Scientist: The starting design is an antibody Fv against a tail fiber assembly protein from Pseudoalteromonas, possibly just one domain of it.

Target: MIVSLIHNGIQYTNFSAEALLAEGVPESVIDEAQHSQDWEEVRSKRNQLLTQCDWTQMADVGMSEVQKQDWLDYRQALRDIPTQASNPQEINWPAIPSGE

Starting Fv: VH: DVQLQESGPSLVKPSQTLSLTCSVTGDDVGNDPASWIRKFPGNRLEYMGYVTTDGRTTYNPSLKSRISITRDTSKNQYYLDLNSVTTEDTATYYCANKEMDYWGQGTLVTVSA VL: DIVLTQSPATLSVTPGNSVSLSCRASQSILHRLHWYQQKSHESPRLLIKYSSHLESGIPSRFSGSGSGTDFTLSINSVETEDFGMYFCQQRLWEPYTFGGGTKLEIK

The predicted pose of the binder on its target:
Amino acid sequence: MIVSLIHNGIQYTNFSAEALLAEGVPESVIDEAQHSQDWEEVRSKRNQLLTQCDWTQMADVGMSEVQKQDWLDYRQALRDIPTQASNPQEINWPAIPSGE
Amino acid sequence: DVQLQESGPSLVKPSQTLSLTCSVTGDDVGNDPASWIRKFPGNRLEYMGYVTTDGRTTYNPSLKSRISITRDTSKNQYYLDLNSVTTEDTATYYCANKEMDYWGQGTLVTVSA
Amino acid sequence: DIVLTQSPATLSVTPGNSVSLSCRASQSILHRLHWYQQKSHESPRLLIKYSSHLESGIPSRFSGSGSGTDFTLSINSVETEDFGMYFCQQRLWEPYTFGGGTKLEIK
């Protein structure tokens, strides 16, 4: 597990947890940095997926009412991901609507 | 209308690969991805995965290291390979279209030494 | 994985009476809840899609309602051909999951 953090004014970039412990960084600081980094990755993936389906929100896209609701549900599920669980390792990702 | 039919062996030995074919016919066959679903003894259903018309796959993470779903567009066939089977893979296997409103008849596969 | 809890596990009913079957999700699945019927020796049959949309060819005595976590399949005036297993399925969160089923049987 590779993480980047700042501790006591020192920037550690792309260190393993083992290497950070050897540098004297407390395990609690390493765990918090890993947790924060994992959530940043989740949010980044979520934002990318939202952007990839922005086209579904254009007024003149030809879709049935069922298809429209399905995309709205998918986008709502993506927006809800940060509130789904306290542990980023336990996130379930929403299924992209059929009809890609 | 879409019609689906599963085919393959009814008995597979542990550690072997279970291989099934879904043959799809009907007016919309080329536009619908095929899904694979299995029903265990005791009426528990499990979604296994699907393949899209452009060849992309989505697999249940519980099976991801062992499962492969592929297609042959020239034959309108979809294939399920499940590697390294155990007796816990004994189930009735179904294929279905994307909307899961058309299902095959199902085929029972028993994994036994 | 999203757990779908169906209740009751078994429902005994006299033909002509109406019933409701429950499906509860462990977290919100918005509207992506589907209902299936499976009779002995048959494949599952899609009844209701997206919580409340009746599939073509399904009798109007079947209806569905609910969103979020609590969903209901209702059958008005149960007929003898309606006995069998009923499953709910969610298709919002990967992997898709099914409920454990409700057996509808003659009283």

How does it sit?

Colleague: All structures and binding outcomes here come from prediction, not measurement. Numbering is sequential along each chain, with HC and LC marking the antibody's heavy and light chains.

The LC makes most of the contacts. Its CDR-L1 and CDR-L2 face a helical surface running from target Val66 to Gln84, where LC Arg32 forms a salt bridge with Asp70. CDR-L3 lies along the target loop from Asn92 to Ala95, pairing backbone to backbone. HC Lys98 and Glu99 reach target Ser98.

Scientist: What does LC R32N, in CDR-L1, do?

Colleague: Predicted affinity falls, and no reliable pose emerges. Arginine links target Asp70 to the backbone of Ala95. Asparagine is neutral and probably too short to span helix and loop. We keep the starting design.

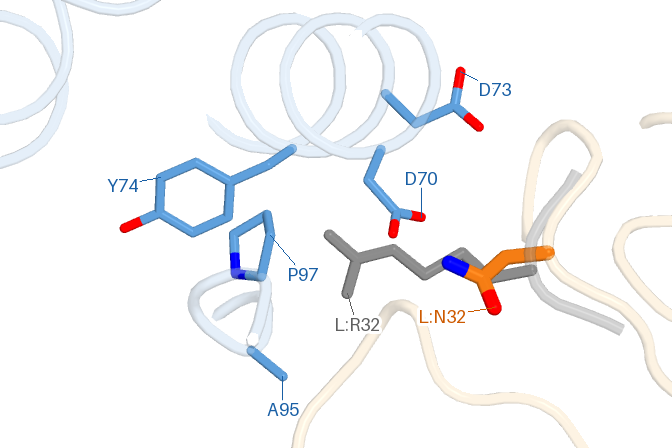
LC R32N near target Asp70 and Ala95, with the old side chain gray, the new one orange and target residues blue. The close-ups each come from a single predicted structure, whose polar contacts are dashed; the text goes by what most predictions agree on, which may be fewer bonds.

Scientist: And LC P95N, in CDR-L3?

Colleague: It is expected to hurt. The proline only grazes target Asn92, and asparagine makes no lasting contact. Yet LC Gln27 loses target Gln84, LC Trp93 loses Ile81, and LC Glu94 loses its backbone hydrogen bond to Asn92. Proline's rigid ring may hold the loop in shape, so it stays.

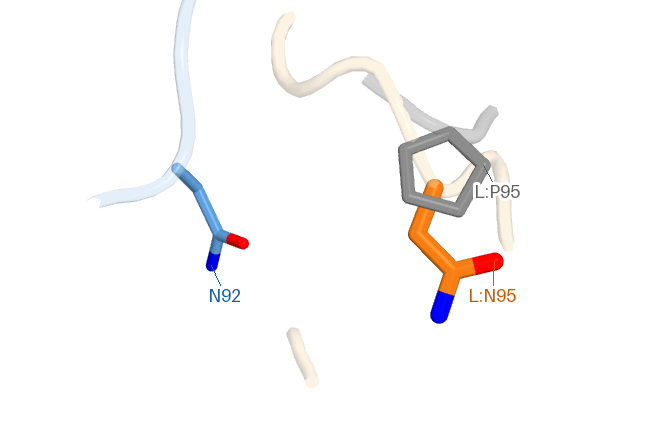
LC P95N beside target Asn92.

Scientist: How about LC W93Y, in the same loop?

Colleague: The modelled interface improves, making this the current lead. Tyrosine keeps tryptophan's packing against target Ala77, Asn92, Trp93 and Pro94, but gives up Ile81. LC Asp1, Ile2 and Gln27 gain contacts with target Asn92, while hydrogen bonds from LC Arg32 to Ala95 and LC Glu94 to Asn92 disappear. The smaller ring may let neighboring residues settle closer.

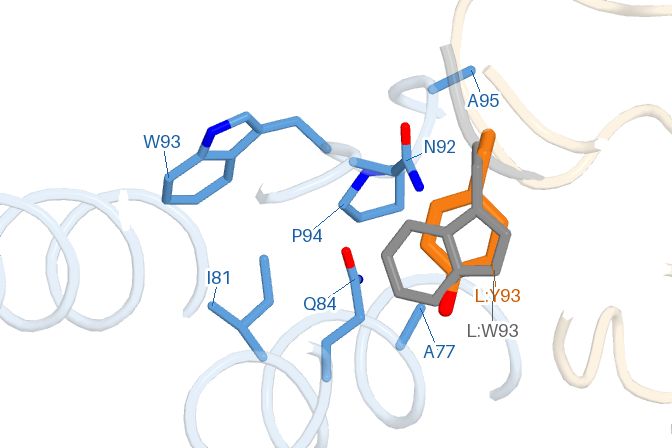
LC W93Y among target Ala77, Ile81, Asn92, Trp93 and Pro94.

Scientist: What happens with HC E99N, in CDR-H3?

Colleague: Predicted affinity is essentially unchanged. In the current lead, this glutamate has no steady partner, and asparagine finds none. The pose shifts, gaining LC contacts with target Asp70, Asp73 and Ala95 while losing some with Gln84 and Asn92. These may cancel out, and the edit is not kept.

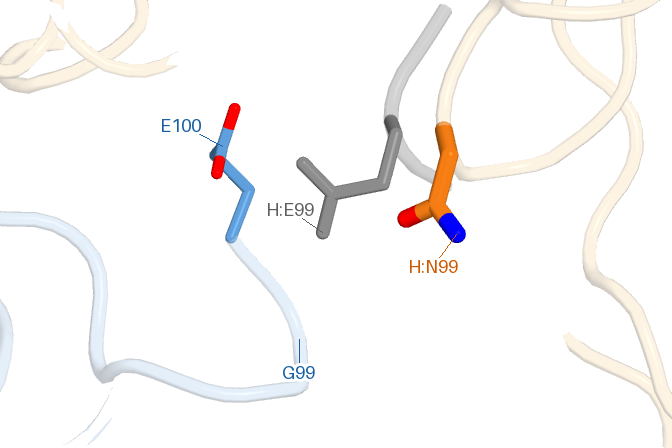
HC E99N near target Gly99 and Glu100.

Scientist: The next step combines LC L30G, S52N and Y96F, one in each LC loop.

Colleague: Predicted affinity rises, and all three enter the current lead. LC Leu30 rests against target Asp73 and Gln76, whereas glycine only brushes Asp73. LC position 52 stays out of contact, and LC Phe96 packs against Ala95 as tyrosine does.

The pose shifts. LC His31 gains a backbone hydrogen bond to target Asp73, and the bonds from LC Arg32 to Ala95 and LC Glu94 to Asn92 return, though a few other contacts go. Glycine might let CDR-L1 fit the helix better, but no single edit can take the credit.

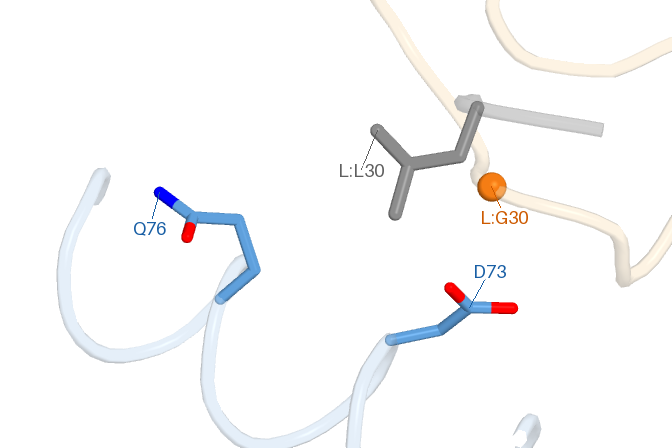
LC L30G beside target Asp73 and Gln76.

Scientist: What about HC A34W, in CDR-H1, with LC H31K and R32N?

Colleague: The modelled interface deteriorates sharply. HC position 34 is out of contact either way. LC Lys31 loses histidine's hold on target Gln69 and Asp73. LC Asn32 hydrogen-bonds to Asp73 but abandons Asp70 and Ala95. Losing arginine is a plausible cause, given the first step, though the others may contribute.

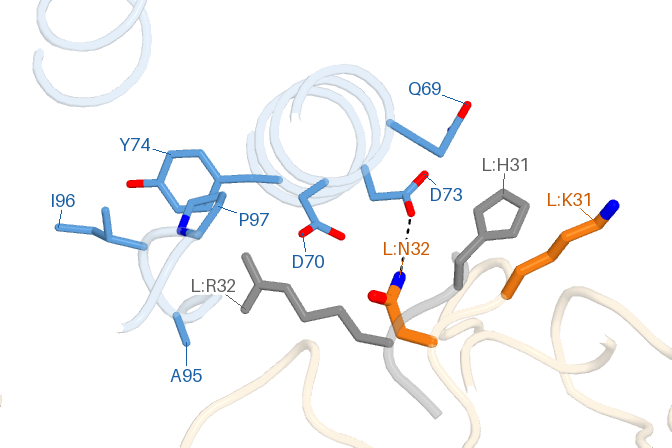
LC R32N and H31K near target Gln69, Asp70, Asp73 and Ala95.

Scientist: And HC E99I with LC G30T and Y93F?

Colleague: The calculation strongly disfavors them. HC Glu99, which now hydrogen-bonds to target Ser98, becomes an isoleucine that merely packs there. LC Phe93 keeps tyrosine's partners, and LC Thr30 adds a hydrogen bond to Asp73. However, the three hydrogen bonds gained with the current lead all vanish. Threonine may restrict a loop that benefits from glycine, but these edits cannot be separated.

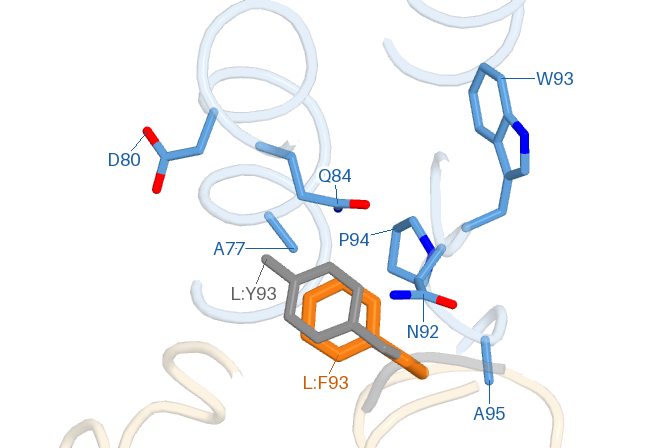
LC Y93F near target Ala77, Asn92 and Pro94.

Scientist: Suppose we take LC H31Y, R32H and L92Y.

Colleague: Predicted affinity falls steeply. LC Tyr31 loses histidine's contacts, and LC His32 trades target Asp70 and Ala95 for Asp73. LC Tyr92 keeps leucine's packing on Ala77 and backbone bond to Ala95, and also reaches Asp73. LC Tyr50 loses Val66. New contacts with Asp73 apparently cannot replace the wider grip.

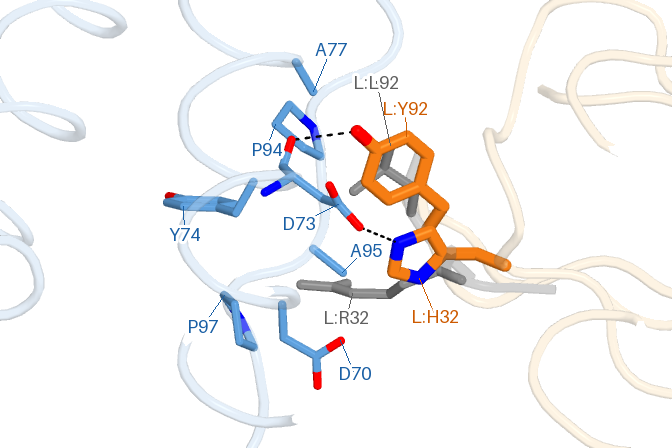
LC L92Y and R32H near target Asp70, Asp73, Ala77 and Ala95.

Scientist: How do LC G30H, Y50L and L92V fare?

Colleague: They are expected to reduce affinity greatly, and the pose becomes too uncertain to read. They add bulk near target Asp73, remove the CDR-L2 ring that meets Val66, and shorten the side chain against Ala77. Any of these could matter.

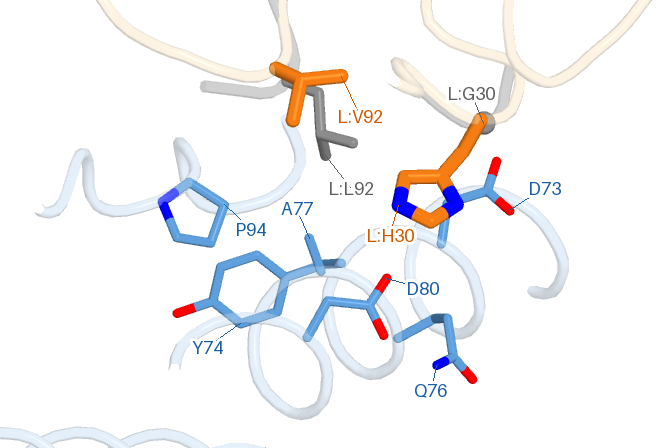
LC L92V and G30H near target Asp73 and Ala77.

Scientist: What does LC Y50N do alone?

Colleague: It is expected to hurt badly. Tyrosine packs against target Val66, while asparagine hydrogen-bonds to Asp70 instead. LC Arg32 also gains packing on Asp73 but loses its bond to Ala95. The ring probably shields the hydrophobic valine and may help position the arginine, which a small polar group would do poorly.

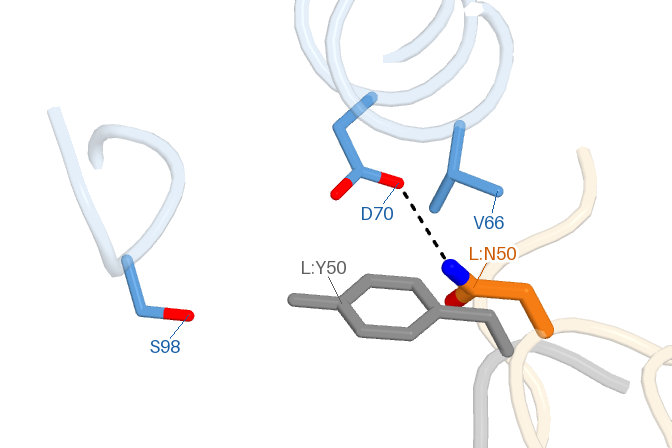
LC Y50N near target Val66 and Asp70.

Scientist: And HC M100L, in CDR-H3?

Colleague: The modelled interface is about as good as before. Neither hydrophobic side chain has a steady target contact, which fits the neutral result. Methionine stays.

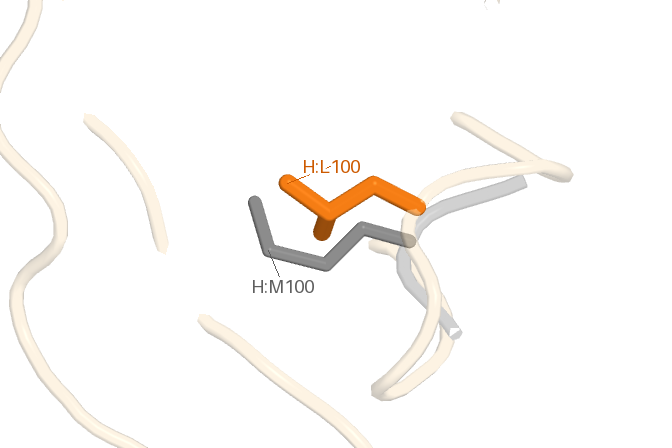
HC M100L, with no target residue close enough to draw.

Scientist: What about LC S51A, in CDR-L2?

Colleague: The calculation shows no real preference. Neither serine nor alanine engages the target, so the hydroxyl seems dispensable. The current lead stands.

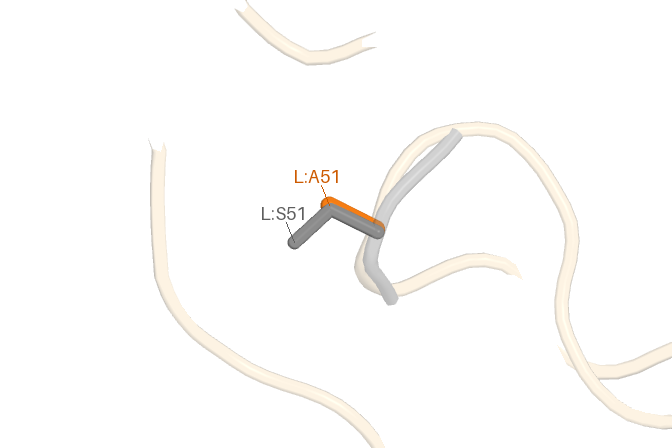
LC S51A, with no target residue near enough to show.

Scientist: Next come LC R32A, Y93R and F96Y.

Colleague: Predicted affinity drops a long way, with no dependable pose. Alanine cannot form the salt bridge to target Asp70, and arginine replaces the ring against Ala77 and Pro94 with a flexible, charged chain. Those seem likelier causes than LC Tyr96, which the starting design accommodates.

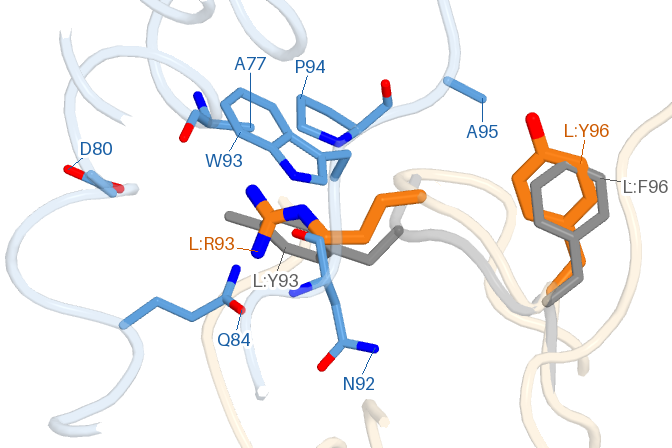
LC Y93R and F96Y near target Ala77, Pro94 and Ala95, with the variant laid onto the earlier design's pose.

Scientist: What if LC H31K comes by itself?

Colleague: Predicted affinity holds about level, and the edit is not kept. Lysine loses histidine's packing on target Gln69 and one hydrogen bond to Asp73, but retains the backbone bond to Asp73. LC Arg32 loses some packing on Asp70. The backbone may matter more here than the side chain, and this edit alone does not explain the earlier loss with HC A34W and LC R32N.

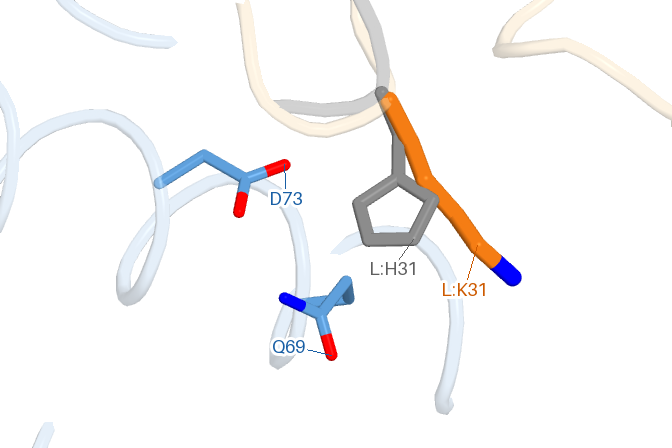
LC H31K beside target Gln69 and Asp73.

Scientist: And LC Q27T, in CDR-L1?

Colleague: It is expected neither to help nor to hurt. Glutamine only skims target Gln84, and threonine has no lasting contact, so there seems little to lose. Glutamine stays.

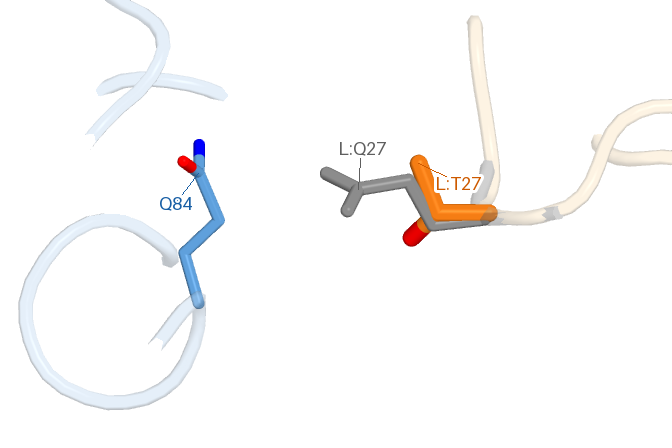
LC Q27T near target Gln84.

Scientist: How about HC K98T with LC H31R and Y50K?

Colleague: That combination is heavily disfavored by the calculation. HC Thr98 loses lysine's faint contact with target Ser98 and Gly99, and LC Arg31 only grazes Gln69 and Asp73. LC Lys50 gains a salt bridge to Asp70 but leaves Val66, while LC Arg32 swaps its bond to Ala95 for one to Asp70's backbone. This resembles LC Y50N, suggesting that complementary charge is a poor substitute for the ring.

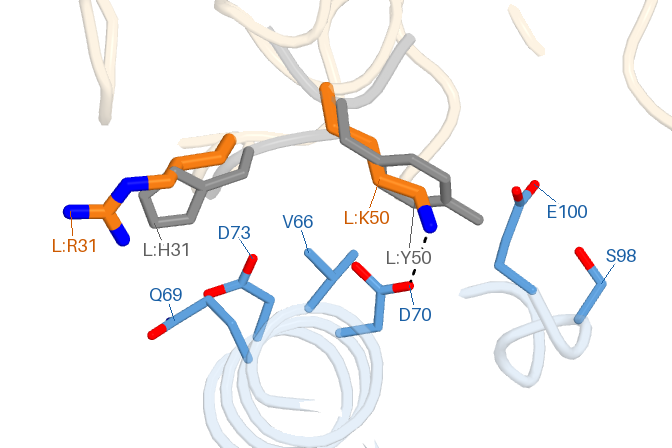
LC Y50K and H31R near target Val66, Gln69, Asp70 and Asp73.

Scientist: What of HC E99D with LC Q27N and R32E?

Colleague: The modelled interface deteriorates, and the antibody adopts a different pose. HC Asp99 loses the bond to target Ser98, and LC Asn27 has no steady contact. LC Glu32 leaves Asp70 and Ala95 to form salt bridges with target Arg75 and Arg79. Repulsion from the acidic patch plausibly drives the move.

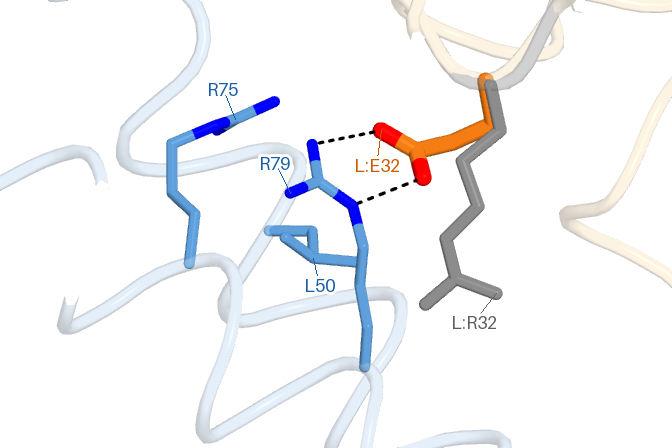
LC R32E near target Arg75 and Arg79, with the old binder laid onto the new pose.

Scientist: And HC E99K with LC G30V and L92Q?

Colleague: They are expected to reduce affinity substantially. HC Lys99 gives up target Ser98 and barely reaches Glu100. LC Gln92 retains the backbone bond to Ala95 but loses leucine's packing on Ala77. LC Val30 only brushes Asp73, as glycine does, yet LC His31 loses Gln69 and both bonds to Asp73. A few gains at target Asn92 and Trp93 apparently cannot offset the looser hold on the helix.

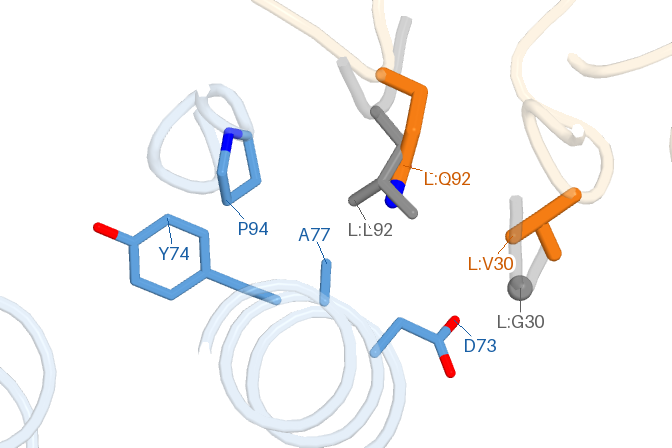
LC L92Q and G30V near target Asp73 and Ala77.

Scientist: Which design comes out best overall?

Colleague: The one carrying LC W93Y, L30G, S52N and Y96F. Its predicted affinity is far above the start's, with moderate confidence in the modelled interface.

Final Fv: VH: DVQLQESGPSLVKPSQTLSLTCSVTGDDVGNDPASWIRKFPGNRLEYMGYVTTDGRTTYNPSLKSRISITRDTSKNQYYLDLNSVTTEDTATYYCANKEMDYWGQGTLVTVSA VL: DIVLTQSPATLSVTPGNSVSLSCRASQSIGHRLHWYQQKSHESPRLLIKYSNHLESGIPSRFSGSGSGTDFTLSINSVETEDFGMYFCQQRLYEPFTFGGGTKLEIK

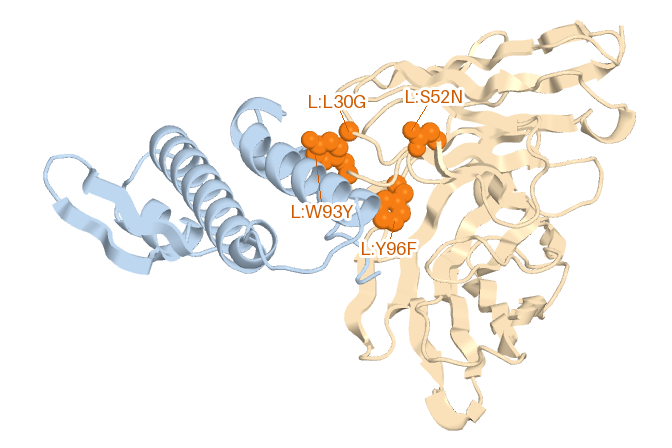
The whole final complex, with the target pale blue, the binder pale orange and side chains that differ from the start as orange spheres.

Scientist: So what does this target want from a binder?

Colleague: The predictions favor gripping its helix and the following loop together. On the helix, that means a long, positive side chain, LC Arg32, at target Asp70, an aromatic LC Tyr50 against Val66, and a backbone hydrogen bond from LC position 31 to Asp73, with histidine or lysine. Glycine at LC position 30 and hydrophobic LC Leu92 against Ala77 also look suitable, though that evidence comes from combined edits.

Along the target loop, the predictions favor backbone pairing from LC Leu92 and Glu94 to Ala95 and Trp93. They prefer tyrosine to tryptophan at LC position 93, against target Ala77 and Pro94, and favor keeping LC Pro95, probably for loop shape. The best design also has LC Phe96 on target Ala95, and LC Asp1 and HC Glu99 bonding to Asn92 and Ser98 at the edges.

They argue against shortening or reversing the charge of LC Arg32, and against trading the ring on target Val66 for a polar contact with Asp70. A new hydrogen bond or salt bridge is not expected to help if it costs the contacts that span helix and loop.